Designing a small binder for a phage tail tube protein

The target, a phage tail tube protein from Novosphingobium (possibly just one domain of it): MTAVAQYGKDTRTLIKSGSTFIPIAGEQKASRKGSSDSIDTTSKDDGNYKTNGFGQKSITISVNGITKLPDPGYSRLYEVQKQAVPVEEFQLVNELTGEVFFQAKMSVGNFSDDYDQRNGASWSIDLALAAAPTIDKVPDPSYAGSGG

The starting binder, a 66-residue miniprotein: SNLTPEEREEAERSAATLIAYAEIALAQNYSERDRRLIRFSLKFAIAGLPDSPNNRRMKELYDRLQ

Backbone model:
């Protein structure tokens, strides 16, 4: 084995539409960032030093792309972001192997679109966890799913 | 099957939507990258609904999107 899949350039985002997950044709980049709340664990026995632990985790995913129309994936994303409770299930997939390595209900926020004659139309969103992930694993570069 | 009738109906509608997506991808000459991802979605749907009326069409589109 001579290659390892990279999260950035090899990662695509799928959005649930009905009972299946579909891509967004114009997506260019998806970036996942995890953060943890800091919890003060300082005790009187530590003297003058503060100690901290980490509590609950949060995950955000930033996604951007160009607008290609017609695109049912973009249409589904646009529909979700308009909802009062803009929550839908998303997957991160390795586009080379087809492995789904992350899946969670995510809140869609900070929807932005831009219409620029030089670059065409573009869009961006932020996704934040709406529930604990149902899939969260290290991608396997040797993944050999159903022909994936 | 493990699906309720309502779940089955939603899955069949989703398969039809995915078929339409694949047809758009062919008609609009989507990139290899985007076509590959649609092929992954088709493969999952084929496996999830093996006795679906849409199964033959999904398999045909899967092959054409290569």
């Amino acid at each position: 084995m001579t290659a390892v899949a990279q999260y950035g350039k090899d990662t695509r985002t799928l959005i649930k539409s009905g009972s299946t997950f579909i891509p967004i044709a114009g997506e260019q980049k998806a970036s996942r960032k995890g953060s943890s709340d800091s919890i003060d664990t300082t005790s009187k026995d530590d003297g003058n030093y503060k100690t901290n632990g980490f509590g609950q985790k949060s995950i955000t995913i930033s996604v951007n792309g160009i607008t290609k129309l017609p695109d049912p994936g973009y249409s589904r994303l646009y529909e979700v972001q308009k909802q009062a409770v803009p929550v839908e299930e998303f997957q991160l997939v390795n586009e080379l192997t087809g492995e789904v390595f992350f899946q969670a209900k995510m809140s869609v926020g900070n929807f932005s679109d831009d219409y620029d004659q030089r670059n065409g139309a573009s869009w961006s969103i932020d996704l934040a966890l709406a529930a604990a992930p149902t899939i969260d694993k290290v991608p396997d570069p040797s993944y050999a799913g159903s022909g994936g | 099957s493990n699906l309720t009738p309502e779940e089955r109906e939603e899955a069949e509608r989703s398969a039809a939507t995915l078929i339409a997506y694949a047809e758009i991808a062919l008609a609009q000459n989507y990139s290899e990258r985007d076509r590959r991802l649609i092929r992954f979605s088709l493969k999952f749907a084929i496996a999830g609904l093996p006795d679906s009326p849409n199964n033959r069409r999904m398999k045909e589109l899967y092959d054409r999107l290569q």

The site combines target strands, which carry R12 and F21, with loops carrying P23, A25, K68, P70, D71 and E95. The binder meets it with two helices and the loop between them. All structures and binding outcomes here are computed, not measured.

1. Are Y30K and K43N predicted to improve on the starting design? Result: no, a step backward. Binder loop residue Y30 had rested on target A25 and hydrogen-bonded to the target's P70 backbone, while K43, in helix 2, had bonded to the backbone of target S146. The variant cannot be placed reliably, and either mutation could be responsible.

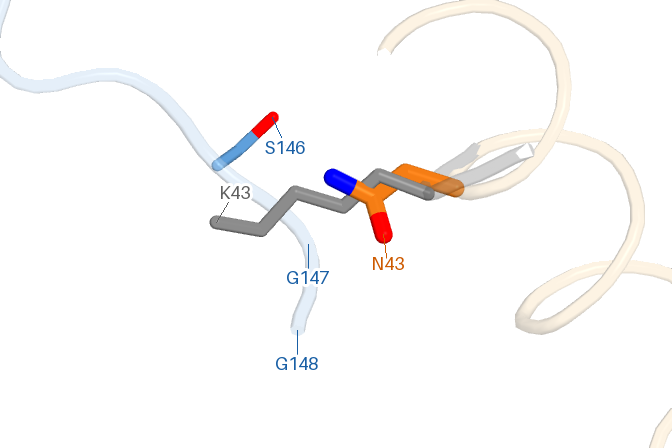
K43N near target S146, G147 and G148, with the old side chain in gray, the new in orange and target residues in blue. Throughout, dashed lines are the polar contacts of just the one model drawn; the discussion ignores those that don't recur across predictions.

2. What's the binding verdict on E6A with L37I? Result: favorable, with much stronger predicted binding. Position 6, in helix 1, has no lasting target contact either way. In helix 2, L37 lay against target R12, P23 and E95; isoleucine keeps R12 and P23 and trades E95 for the hydrophobic L14 and V93. Binder R36 also gains a salt bridge to target E95. A better nonpolar fit is plausible, though neither mutation is tested alone. Both carry forward.

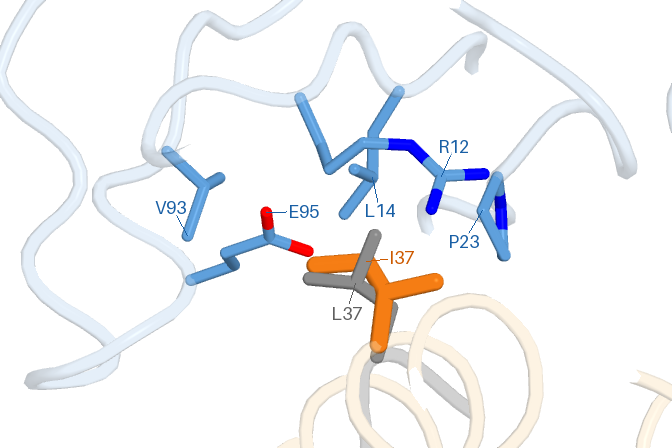
L37I with target R12, L14, P23, V93 and E95.

3. What's the binding outcome of S14Q with Y21W? Result: a large predicted reduction. In helix 1, S14 had hydrogen-bonded to target S19, and Y21 had nestled among target I22, P23, P72 and G73, bonding to D71 and the P23 backbone. Both replacements are bigger and may crowd the site, but no dependable structure emerges to check this.

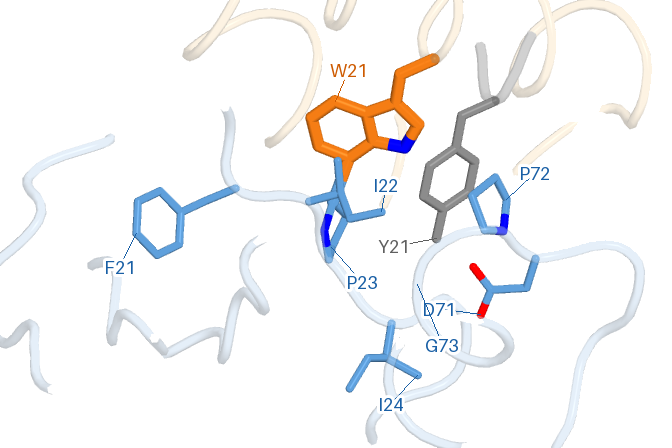
Y21W with target F21 to I24 and D71 to G73.

4. Are I24Y and D34Y expected to beat the best design so far? Result: no, a long step backward. Binder I24, in helix 1, had touched target P70 and P72, and D34, in helix 2, had formed salt bridges with target R12 and K68. The new binding position is uncertain. Losing the negative charge, adding bulky rings, or both could explain the drop.

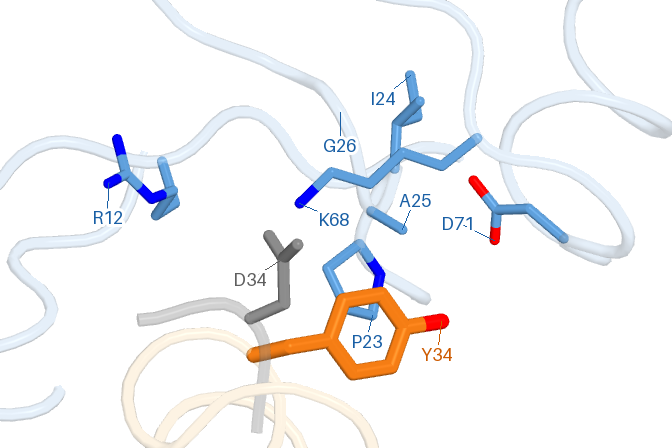
D34Y with target R12, P23 to G26, K68 and D71.

5. What's the verdict on A11M with Y30F? Result: unfavorable, with much weaker predicted binding. Position 11, in helix 1, only grazes target S19 before and after. F30 still rests on target A25 but lacks the hydroxyl that bonded to the P70 backbone, and binder Q28 loses touch with P70 too. That missing bond is a likely cause, although methionine may contribute.

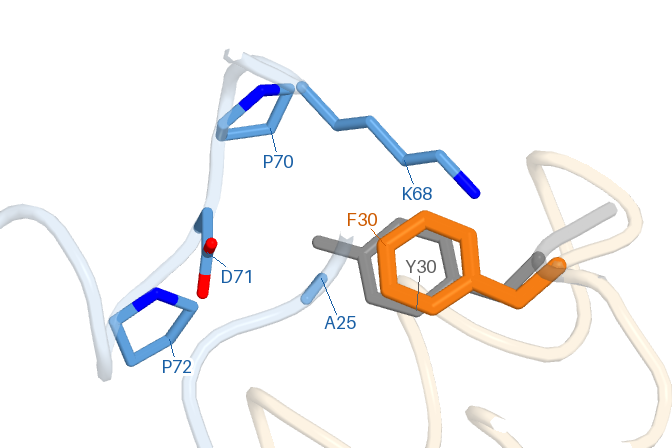
Y30F with target A25, K68, P70, D71 and P72.

6. How do R36I and I37F affect binding? Result: a steep predicted reduction. Isoleucine cannot replace R36's salt bridge to target E95, and phenylalanine may be too large for the spot I37 fills among target R12, L14, P23 and V93. Without a reliable model of the complex, both remain guesses.

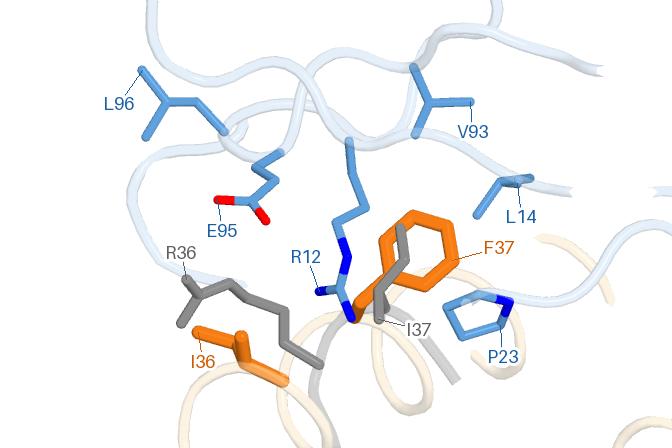
I37F and R36I with target R12, L14, P23, V93, E95 and L96.

7. Are A11P and I37L predicted to be an improvement? Result: no, a big step backward. No clear binding arrangement emerges. A11 hardly met the target, but proline lacks a backbone NH and may distort helix 1. Returning to leucine may also give up isoleucine's contacts with target L14 and V93.

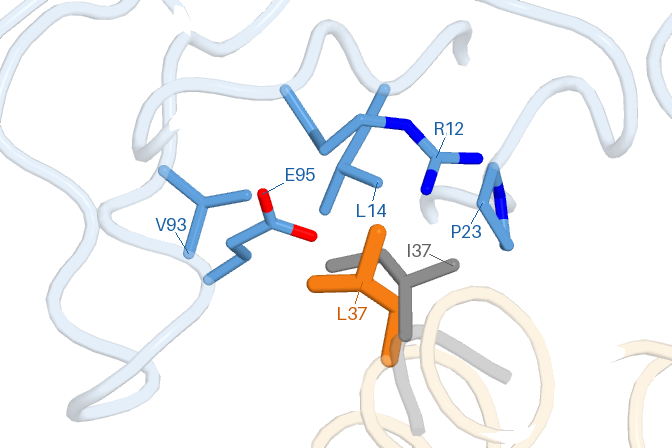
I37L with target R12, L14, P23, V93 and E95.

8. What's the verdict on Y30R with F40M? Result: indifferent, with no real change in predicted binding. Arginine preserves tyrosine's contact with target A25 and its bond to the P70 backbone, adding a salt bridge to D71. In helix 2, M40 keeps F40's contacts with target T97 and G98 but not E95. Binder D34 loses its salt bridge to target K68, so gains and losses may cancel. Neither mutation is kept.

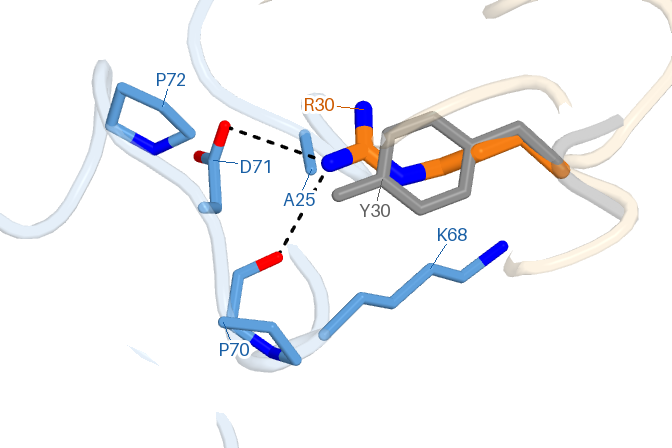
Y30R with target A25, K68, P70, D71 and P72.

9. What's the binding outcome of E10T with I24V? Result: no meaningful predicted shift. Position 10, in helix 1, merely brushes target S19 with either side chain. The shorter V24 retains target P72 but lets go of P70, suggesting that this contact is dispensable. The best design so far stands.

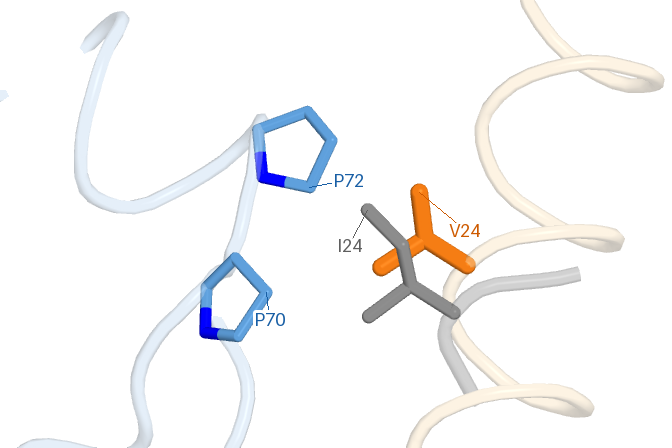
I24V with target P70 and P72.

10. Is Y21S predicted to improve binding? Result: no, a major step backward. The binder no longer has a trustworthy placement, and here a single mutation is responsible. Serine keeps a hydroxyl but is probably too short to span target P23 and P72 or reach D71 as tyrosine does.

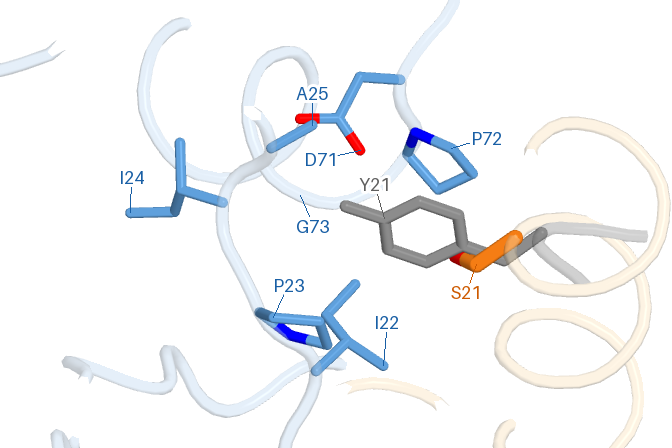
Y21S with target I22 to A25 and D71 to G73.

11. What's the verdict on A27E? Result: indifferent, with predicted binding about the same. Neither alanine nor glutamate at this helix 1 position keeps up a contact with the target, so the new charge appears to have no partner. It is not carried forward.

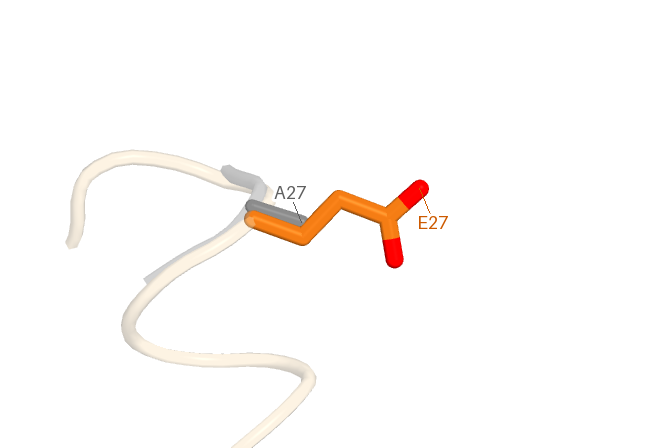
A27E, with no target residue near enough to be drawn.

12. What do S31P and I38V do to binding? Result: a predicted reduction. In the binder loop, P31 leans on target K68, which serine only skimmed, while in helix 2 V38 touches target P23 as isoleucine did. Binder D34 loses its salt bridge to K68, and binder I37 loses target L14. That salt bridge also vanished in candidate 8 without a net penalty, so it is an incomplete explanation.

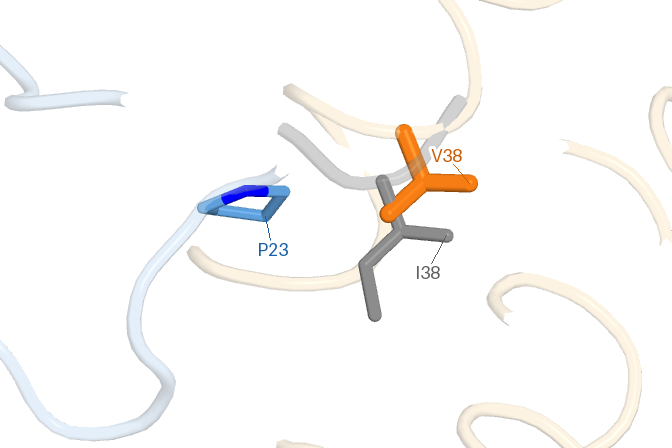
I38V with target P23.

13. Are S14A and Y21Q expected to outdo the best design so far? Result: no, roughly equal. A14 gives up the hydrogen bonds to target S19 but still touches T20. Q21 loses target I22 and G73, yet keeps contact with P23 and P72 and the bonds to D71 and the P23 backbone. Reach and hydrogen bonding thus seem to matter more here than an aromatic ring. Neither mutation is adopted.

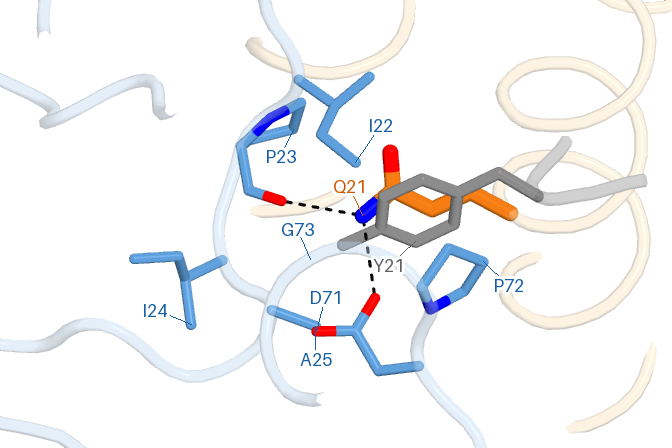
Y21Q with target I22 to A25 and D71 to G73.

14. What's the verdict on Y30W with R33E? Result: unfavorable, with far weaker predicted binding. R33, in helix 2, had bonded to the backbones of target K9, T11 and E27 and formed a salt bridge with E95. Glutamate cannot donate those bonds and could repel E95, while tryptophan lacks Y30's hydroxyl. The complex is too uncertain to apportion blame.

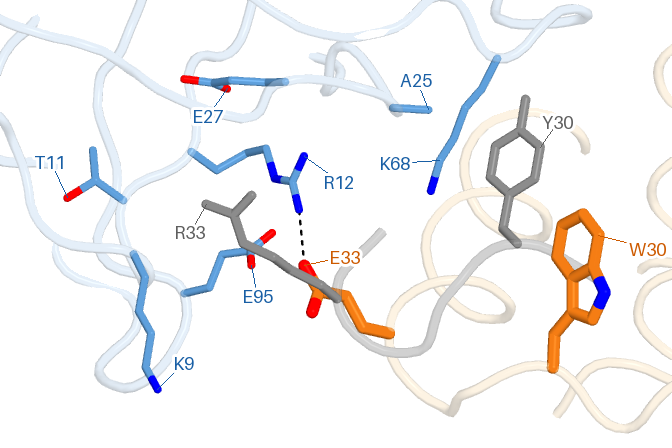
R33E and Y30W with target K9, T11, R12, A25, E27, K68 and E95.

15. What's the binding outcome of I37A with F40V? Result: a predicted improvement. A37 keeps target R12 and P23 but releases L14 and V93. V40 just brushes target E95, where phenylalanine lay against E95, T97 and G98, and binder R36 now meets target L96. Smaller side chains may let helix 2 settle more comfortably, though the contacts alone do not explain the gain. Both mutations carry forward.

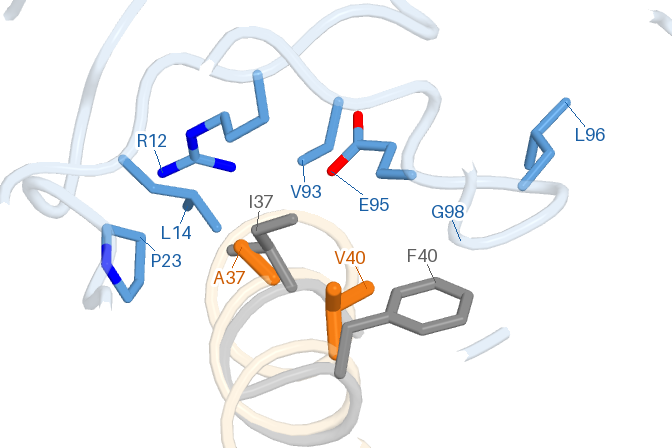
I37A and F40V with target R12, L14, P23, V93, E95, L96 and G98.

16. Is F44Q predicted to improve on the best design so far? Result: yes, an improvement. In helix 2, phenylalanine had rested on target V100; glutamine instead hydrogen-bonds to target Q91. Binder R33 also picks up contact with target K9. An amide pairing with another amide apparently suits this spot better than a hydrophobic ring, and the mutation is kept.

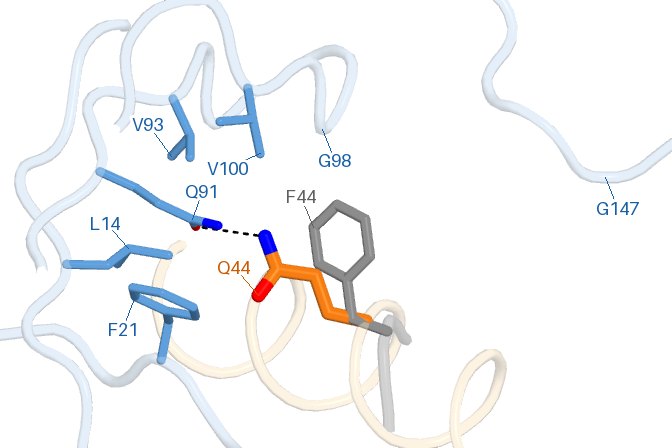
F44Q with target L14, F21, Q91, V93, G98, V100 and G147.

17. What's the verdict on A37N? Result: unfavorable, with much weaker predicted binding. Asparagine keeps target R12 and P23 and even adds a hydrogen bond to E95. However, binder R33 loses its contact with target K9 and its hydrogen bonds to T11 and R12. Partly burying a polar group may cost more than the new bond repays, while also unsettling R33.

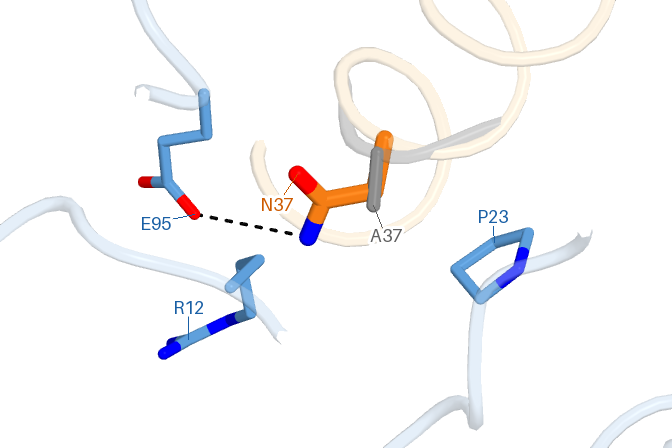
A37N with target R12, P23 and E95.

The best design overall is candidate 16, which differs from the start by E6A, L37A, F40V and F44Q. It is predicted to bind far better than the starting design, with a confidently modelled interface.

Its sequence: SNLTPAEREEAERSAATLIAYAEIALAQNYSERDRRAIRVSLKQAIAGLPDSPNNRRMKELYDRLQ

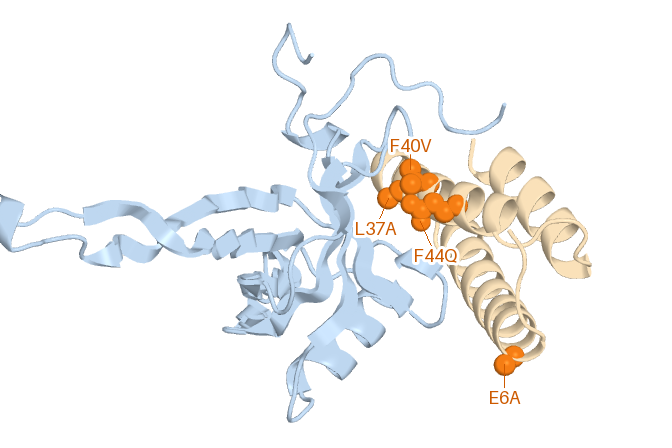
The final complex, with the target in pale blue, the binder in pale orange and side chains that differ from the start as orange spheres.

What does this target want from a binder? The predictions favor a side chain at binder position 21 long enough to cover target P23 and P72 and hydrogen-bond to D71: tyrosine, or apparently glutamine. At position 30 they favor one that bonds to the target's P70 backbone, as tyrosine and arginine do. Lysine, tried alongside K43N, shows no such promise.

Along helix 2, the favored design keeps R33 and R36 opposite target E95 and D34 opposite target R12 and K68, although these charges were only changed in paired mutations. It has a compact nonpolar residue at 37, with alanine there and valine at 40 the best combination tried, and glutamine at 44 to meet target Q91.

The predictions argue most directly against serine at 21 and asparagine at 37. With less certainty, they discourage larger rings at 21, 24, 30, 34 and 37, phenylalanine at 30, reversing the charge at 33, and proline at 11 or 31.